An arginine flanked by glutamates stands on one helix of the target, a VRR-NUC domain-containing protein from Burkholderia. Around it, helices, strands and loops present a mixture of charged and nonpolar side chains to an 83-residue minibinder with two helices. Nothing here is measured experimentally: all structures and binding effects are computational predictions.

Target sequence: MTKRRAPSVPLEHDEQVAFIKWVRLQYPDLLVWANANGGKRAKRTAILLKLEGVLAGVLDMTVARARGIYHGMYIEMKRRKGGSVSDEQKSMIAALRKEGYHCVVAKGWEEAAQRLREYMELGEPIYGKADIQTV

Starting binder: QHLTPAERRQRIAQLQQQFEREMDQAEREADAQKQAVEARRAAGGGGLSEAELEAEEDAINDEENQKKTQIEREFLRKLRALQ

Predicted starting complex, target first:
Amino acid sequence: MTKRRAPSVPLEHDEQVAFIKWVRLQYPDLLVWANANGGKRAKRTAILLKLEGVLAGVLDMTVARARGIYHGMYIEMKRRKGGSVSDEQKSMIAALRKEGYHCVVAKGWEEAAQRLREYMELGEPIYGKADIQTV
Amino acid sequence: QHLTPAERRQRIAQLQQQFEREMDQAEREADAQKQAVEARRAAGGGGLSEAELEAEEDAINDEENQKKTQIEREFLRKLRALQ
């Protein structure tokens, strides 16, 4: 038996899958993607990931839509119980907020969905594309 | 809302300032609690195992996240009211 049903609390993977399925249905034109796959990193060292440009604490998902004062949104998915925010994640969140991104840590897919709805309801960007000037 | 663009920017800046102060306070409170746990760890654990000390740190992080989540949601609610 290989079921992941032994814990009474859904796994983080299950929460993220449910969230992504919900997003595709509710916002079919919204660009949302996973930034890292935890399982793929199981056999890689921090040194190898750093050499490839991976930064510790990068949140699980990116929402590529500017709303209100923000250039975009990052979502860290945690289990409904037992998930914690690492020091690396706290540092990354602080840095991203300073750059004008909305960052949330959501416990479960329903909380993530609620937080995304609140973000989307901020309306058209006030500071968006003007802050993303490239040369 | 019938604010001028300049008035809206000023109100947004005031809300951001309040948001940042509240977030900083929540972080300082959690940091102080973690310093107490670290001091206990350095002194031999105070009768707690490493697993129990880690559980205390996790609880501190969870409480901090809950406070920050409440602060963030209230800030967004206020931003929406200016839209």

Each mutant is compared with the parent sequence, meaning the best design up to that point. All substitutions are in the binder.

## Positions 35 and 61

Is p.Gln35Arg + p.Asn61Ile tolerated without loss of predicted affinity? No, the predicted loss is large. In the parent sequence, Gln35 on the first helix has no steady contact, while Asn61 on the second hydrogen-bonds to the backbone of target Val85. Isoleucine's side chain cannot make that bond, and the mutant has no reliable docking position. The missing bond is a plausible cause, but the two substitutions are not separated here.

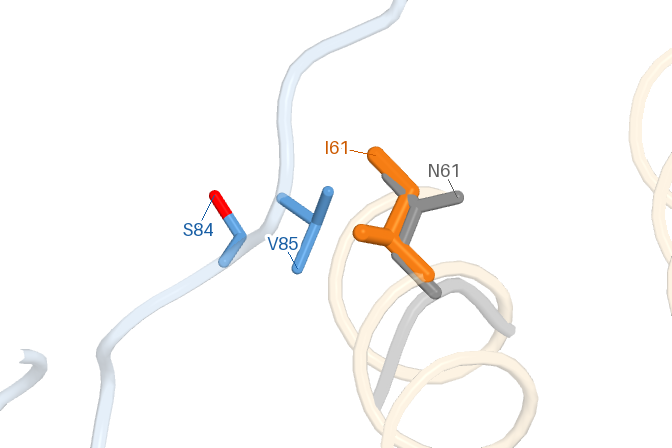
The p.Asn61Ile substitution is overlaid on the parent pose near target Ser84 and Val85, with the old side chain gray, the new one orange and target residues blue. Dashes in these pictures mark polar contacts in a single prediction; some don't hold up in repeat predictions, and the text doesn't count them.

## Position 61

Does p.Asn61Val improve predicted binding to the target? No, it makes it much worse. With Gln35 untouched, replacing the amide that bonds to target Val85 is enough to leave the binder's placement uncertain. Both valine and isoleucine are nonpolar and β-branched, which suggests that this stretch of target backbone favors a polar partner.

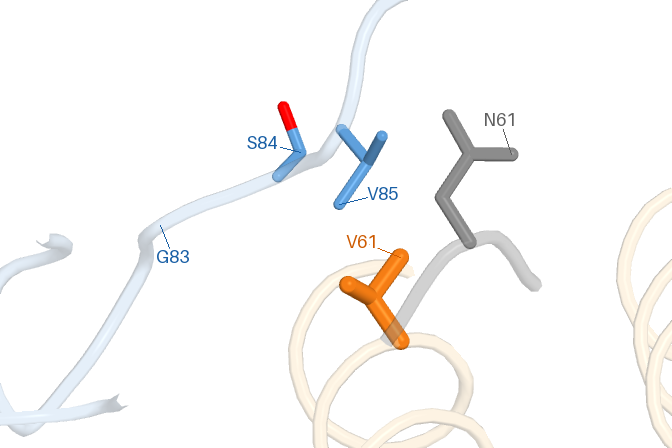
The p.Asn61Val substitution is shown with target Gly83, Ser84 and Val85.

## Position 58

What is the net effect on binding when the parent sequence acquires p.Asp58Arg? A large net loss is predicted. Asp58, on the second helix, only grazes target Ser84, yet the mutant cannot be docked with confidence. Reversing the charge may be unfavorable against a target face rich in lysine and arginine, though so slight a contact does not explain the size of the loss.

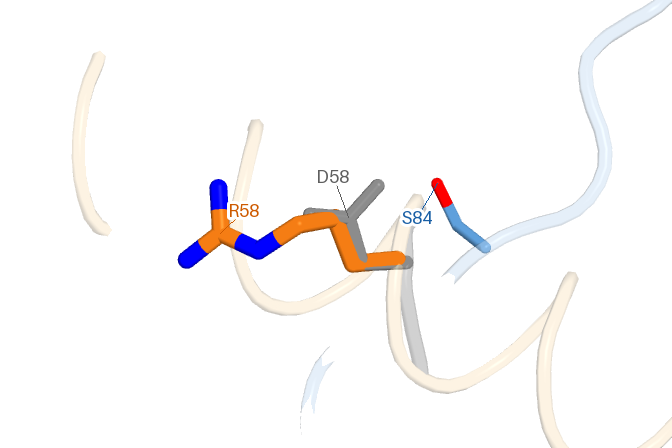
The p.Asp58Arg substitution is overlaid on the parent pose beside target Ser84.

## Position 62

If p.Asp62Thr went into the binder, would the modelled complex be more or less stable? Much less stable. Asp62, on the second helix, forms a salt bridge with Lys107 on a target strand. Threonine is polar but uncharged, so it cannot replace that ion pair, which may be why no dependable binding mode emerges.

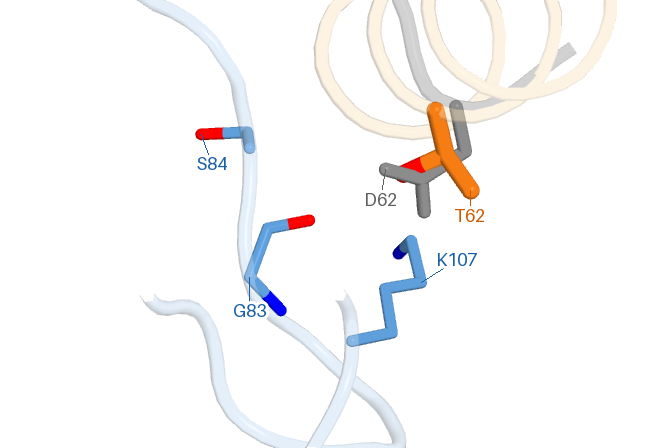
The p.Asp62Thr substitution is overlaid on the parent pose near target Gly83, Ser84 and Lys107.

## Positions 12 and 65

Can the binder take p.Ile12Val + p.Asn65Arg and keep its predicted affinity? No, it falls sharply. Ile12 on the first helix rests against target Ile126, and Asn65 on the second against target Val105. Neither replacement holds a steady contact. The binder shifts, so that its Glu64 loses a salt bridge to target Lys90 and its Arg73 leaves target Arg115. Valine may be too short or arginine too long and too positive, but their effects cannot be told apart.

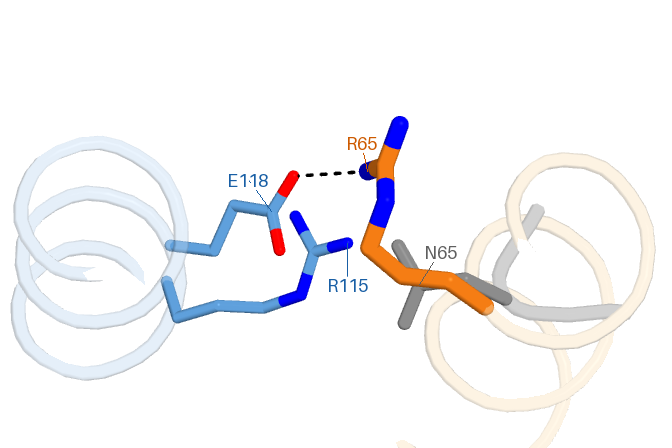
The p.Asn65Arg substitution is shown with target Arg115 and Glu118, with the parent binder overlaid on the new pose.

## Position 58 again

Does p.Asp58Gln strengthen computed binding? No, it weakens it greatly. Glutamine replaces the aspartate that brushes target Ser84, and the docking again becomes unreliable. Because glutamine is neutral, an added positive charge cannot account for both results at this position. Glutamine and arginine each remove a negative charge and lengthen the side chain, and either change might matter.

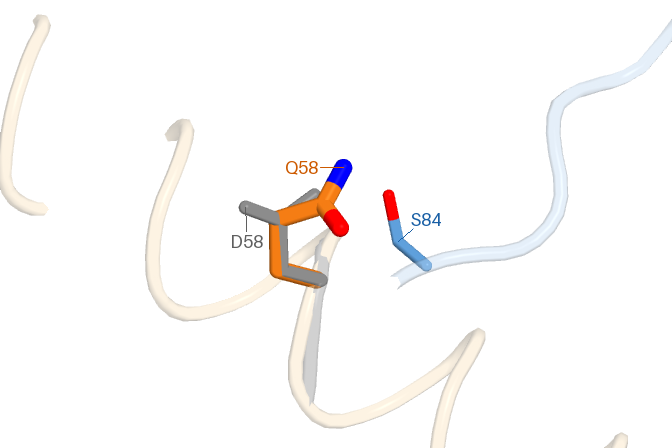
The p.Asp58Gln substitution is overlaid on the parent pose next to target Ser84.

## Position 34

What does p.Lys34Gln do to binding overall? It brings a large predicted loss. Lys34, on the first helix, forms a salt bridge with target Asp87 while lying close to the like charge of target Lys90. Glutamine removes attraction and repulsion together, and the mutant has no well-defined placement. The salt bridge seems to be worth more to this parent sequence than the repulsion costs.

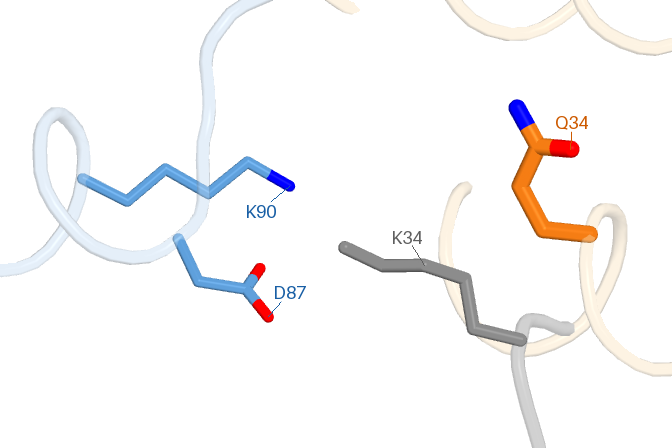
The p.Lys34Gln substitution is shown with target Asp87 and Lys90.

## Position 72

Would p.Glu72Asn make the predicted complex more or less stable? Far less stable. From the second helix, Glu72 forms salt bridges with both Arg97 and Arg115 of the target. Asparagine is shorter and neutral, and the model no longer settles on a binding position. A carboxylate between these arginines probably helps to anchor the binder.

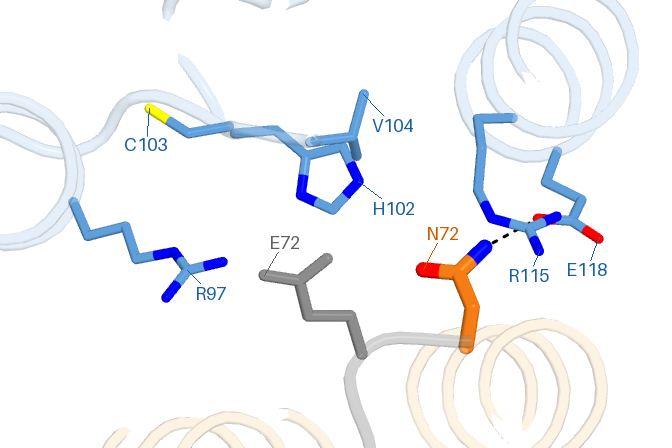
The p.Glu72Asn substitution is shown with target Arg97, His102, Arg115 and Glu118.

## Positions 16 and 79

Is p.Gln16Glu + p.Leu79Glu tolerated with predicted affinity intact? No, much of it is lost. Gln16 on the first helix lies against target Ile69, and Leu79 on the second touches both that residue and target Leu122. The mutant yields no trustworthy complex. Placing carboxylates against nonpolar side chains would strip them of water without supplying a countercharge, a likely cost that cannot be assigned to either substitution alone.

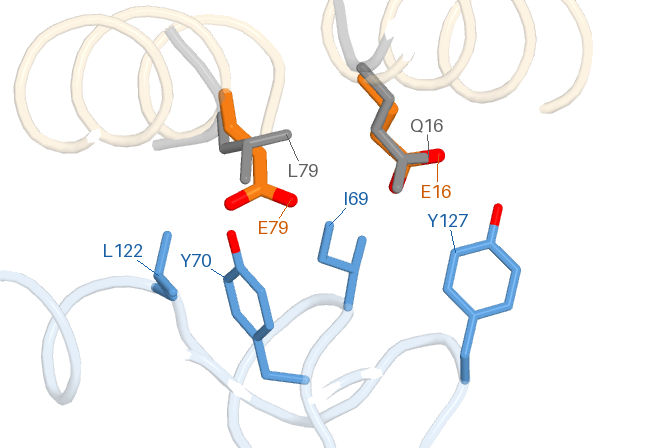
The p.Gln16Glu + p.Leu79Glu substitutions are overlaid on the parent pose near target Ile69, Tyr70 and Leu122.

## Position 73

Is binding expected to improve with p.Arg73Glu? No, it is predicted to be much worse. Arg73, on the second helix, lies against target Arg115 despite their like charges and forms a salt bridge with target Glu118. Glutamate might seem a better partner for Arg115, but it would also face Glu118 with a negative charge. The mutant's position is unresolved, suggesting that arginine's packing and ion pair outweigh its repulsion.

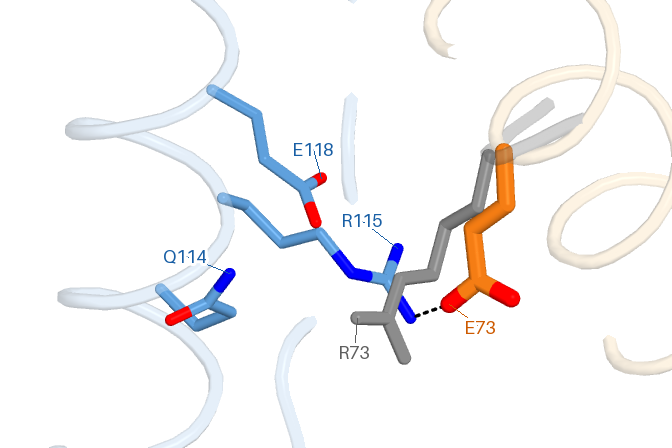
The p.Arg73Glu substitution is shown with target Gln114, Arg115 and Glu118.

## Position 62 again

What is the net effect of giving the parent sequence p.Asp62Tyr? A large loss in modelled binding. The salt bridge to target Lys107 depends on a charge that tyrosine lacks, and the binder finds no convincing placement. A small neutral residue and a large aromatic one fare alike here, pointing to the missing carboxylate as a shared cause.

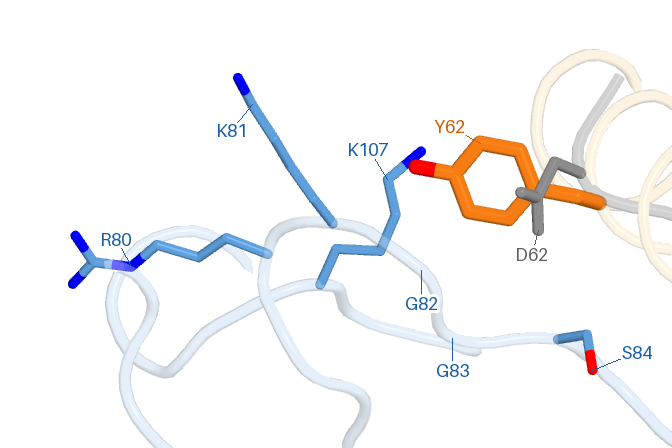
The p.Asp62Tyr substitution is shown with target Lys107 and the stretch from Arg80 to Ser84.

## Positions 58 and 62

With p.Asp58Ala + p.Asp62Glu in the binder, does the computed complex gain or lose stability? It loses a great deal. Alanine removes the carboxylate near target Ser84, while glutamate keeps the charge facing target Lys107 but extends it by one methylene. No reliable docking results. Every replacement of Asp58 so far removes its charge, so this mutant cannot establish whether glutamate alone would serve at position 62.

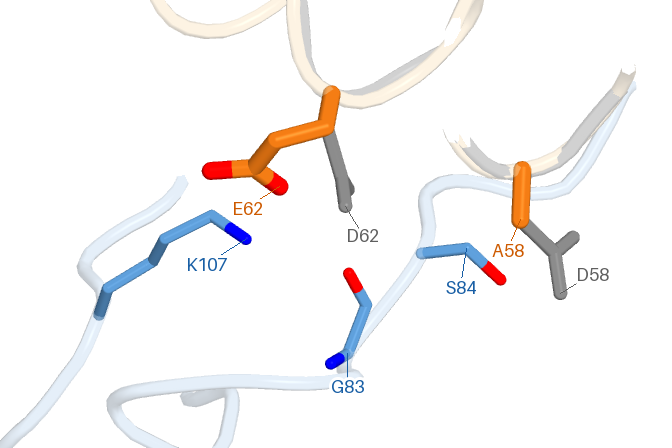
The p.Asp58Ala + p.Asp62Glu substitutions are overlaid on the parent pose near target Gly83, Ser84 and Lys107.

## Positions 16 and 75

Does predicted affinity withstand p.Gln16Glu + p.Phe75Ile? No, it drops steeply. Gln16 and Phe75 meet target Ile69 from the first and second helices, respectively. One becomes charged and the other smaller and branched, and the binder's orientation becomes uncertain. Both mutants containing Glu16 fare poorly, which casts suspicion on a charge beside target Ile69, but that substitution is never tested alone.

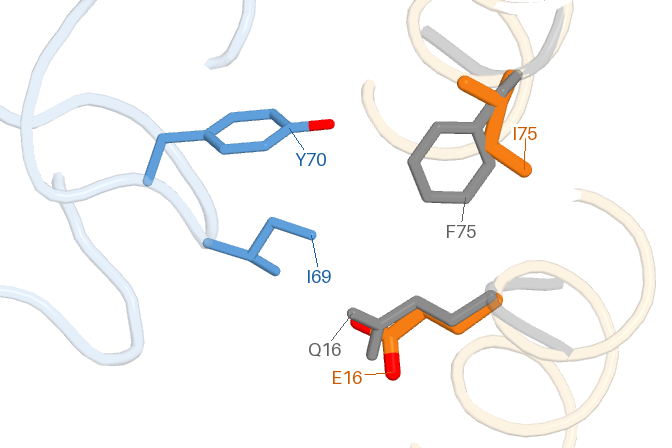
The p.Gln16Glu + p.Phe75Ile substitutions are overlaid on the parent pose beside target Ile69 and Tyr70.

## Position 65

Does p.Asn65His improve predicted binding? Yes, greatly. Asn65 touches only target Val105. Histidine keeps that contact, also lies against target Lys107, and both touches and hydrogen-bonds to target Glu111. Its ring offers a flat surface and a polar nitrogen, a combination that appears to suit this meeting of strand and helix. Although the binder's Phe75 loses contact with target Ile69, this mutant becomes the parent sequence.

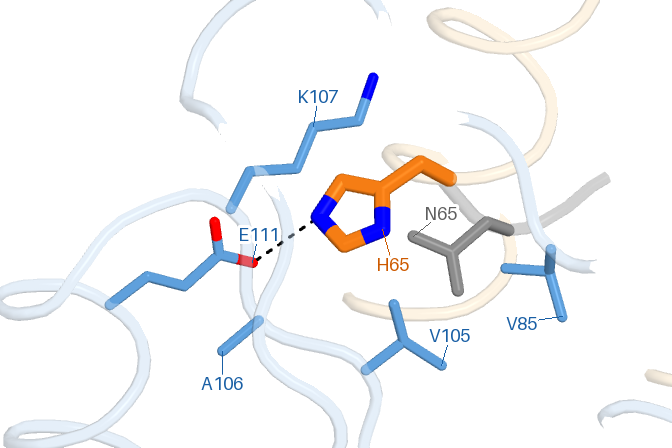
The p.Asn65His substitution is shown with target Val105, Lys107 and Glu111.

## Position 65 again

What is the net effect on binding when the new parent sequence takes p.His65Thr? A large predicted loss. Threonine retains the contact with target Lys107 but gives up those with target Val105 and Glu111, including the hydrogen bond. Polarity alone seems insufficient, since threonine, like asparagine, falls short of spanning all three partners. His65 stays.

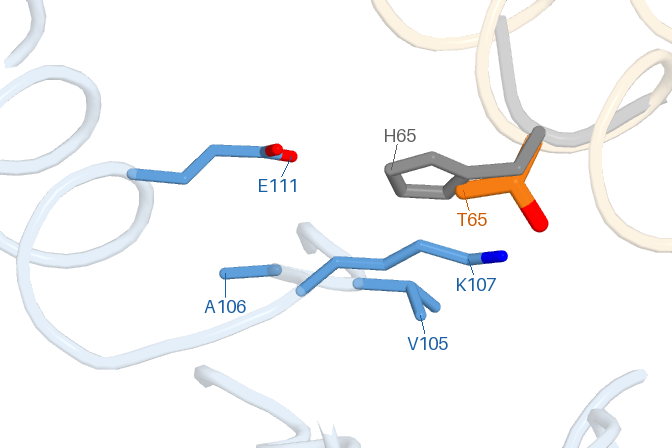
The p.His65Thr substitution is shown with target Val105, Lys107 and Glu111.

## Position 64

If p.Glu64Gly is introduced, is the modelled complex more or less stable? About equally stable. Glu64, on the second helix, has a salt bridge with target Lys90, whereas glycine makes no steady contact. However, the binder's Glu27 now lies against that lysine and forms its own salt bridge, which may offset the loss. The parent sequence keeps Glu64.

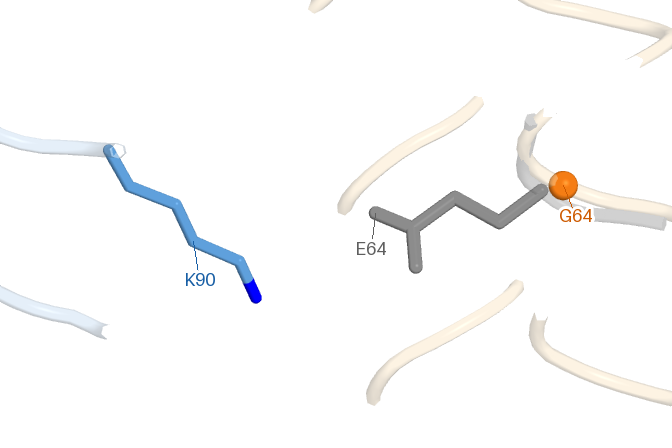
The p.Glu64Gly substitution is shown with target Lys90.

## Positions 23 and 75

Is p.Met23Glu + p.Phe75His tolerated without loss of predicted affinity? Yes, and it even improves. Met23, on the first helix, scarcely reaches target Arg97, while glutamate forms a salt bridge with it. At position 75, histidine only skims target Tyr70, as phenylalanine does in the parent sequence. The new ion pair is the likelier explanation, although neither substitution is tested alone. Both are carried forward.

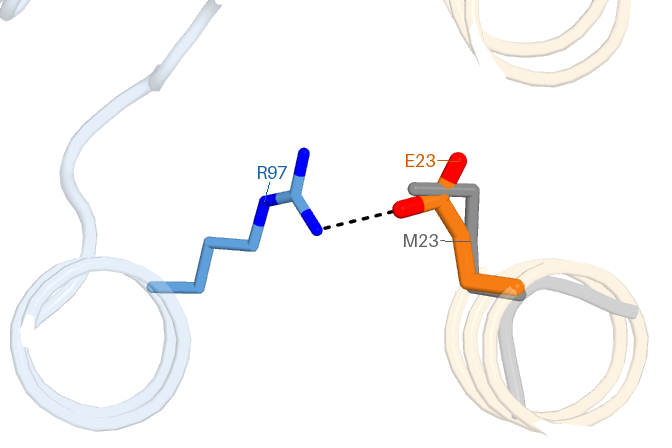
The p.Met23Glu substitution is shown with target Arg97.

## Position 34 again

Does p.Lys34Gln improve predicted binding in the current parent sequence? No, it is roughly neutral. Lys34 now sits near target Lys90 without a salt bridge to target Asp87. Glutamine removes the repulsion and makes no steady contact, while the binder's Arg80 loses a hydrogen bond to the backbone of target Glu121. The contrast with the earlier result may arise because Lys34 has no ion pair left to lose, or because the rest of the interface holds better. Lys34 is retained.

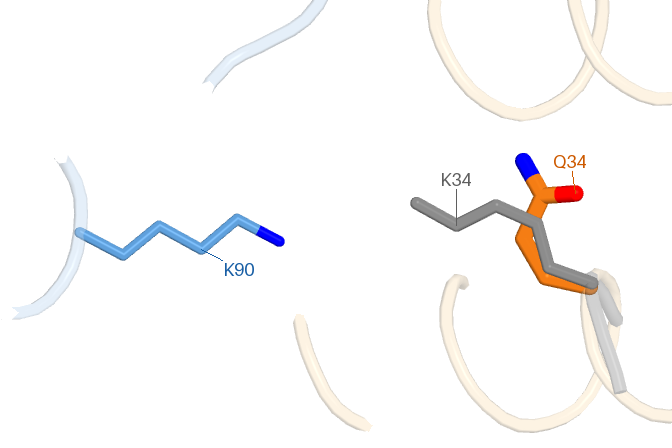
The p.Lys34Gln substitution is shown beside target Lys90.

## Position 64 again

What is the net effect of p.Glu64Phe on binding? A predicted net loss. The salt bridge with target Lys90 disappears, and the aromatic ring finds no steady partner. The binder's Thr69 gains contact with target Arg115 and its Lys68 no longer lies close to target Lys90, but these changes evidently do not compensate. Unlike the glycine mutant, this one gains no replacement salt bridge, which may explain the difference, although their parent sequences also differ. Glu64 stays.

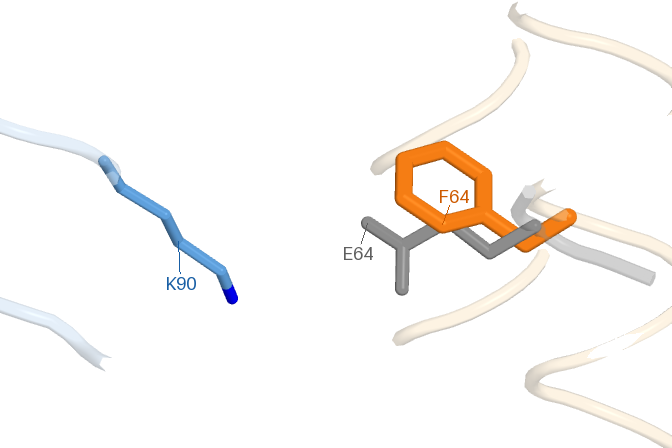
The p.Glu64Phe substitution is shown with target Lys90.

## The resulting design

The best design carries p.Met23Glu + p.Asn65His + p.Phe75His. It is predicted to bind far better than the starting binder, and its interface is modelled with confidence.

Final binder: QHLTPAERRQRIAQLQQQFEREEDQAEREADAQKQAVEARRAAGGGGLSEAELEAEEDAINDEEHQKKTQIEREHLRKLRALQ

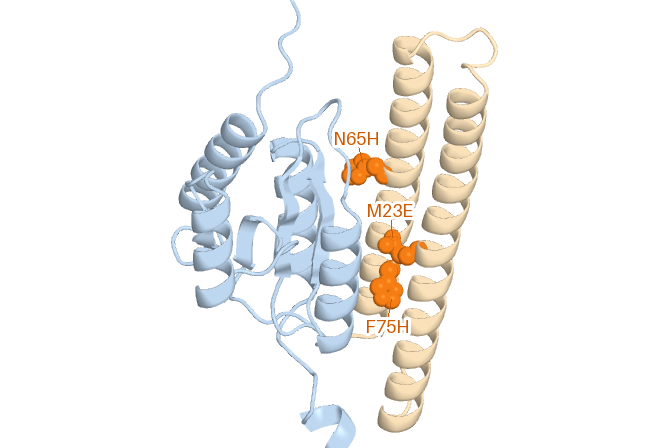
The whole final complex is shown with the target pale blue, the binder pale orange and the side chains that differ from the start as orange spheres.

## What the predictions favor

The binder's second helix carries most of the interface. The predictions favor histidine at position 65, lying against target Val105 and Lys107 and hydrogen-bonding to target Glu111. They also favor acidic partners for the target's basic residues: Asp62 for Lys107, Glu72 for Arg97 and Arg115, and probably Glu23 for Arg97. Target Lys90 appears to prefer a carboxylate nearby, whether from Glu64 or Glu27. Position 73 calls for the opposite charge, an arginine that pairs with target Glu118.

Toward the end of that helix, the binder's Leu76 meets target His102, Glu118 and Leu122, its Leu79 meets target Ile69 and Tyr70, and its Arg80 pairs with target Glu121. These contacts suggest two nonpolar residues followed by a basic one, though none is varied alone.

The predictions argue against neutralizing positions 62 and 72, reversing the charge at 73, or placing threonine at 65 or phenylalanine at 64. More tentatively, they discourage carboxylates beside target Ile69. Asn61 and Asp58 are also safer kept, although they are tested only in the starting binder, whose pose is easily unsettled, and position 34 shows how much a substitution's effect can depend on the rest of the design.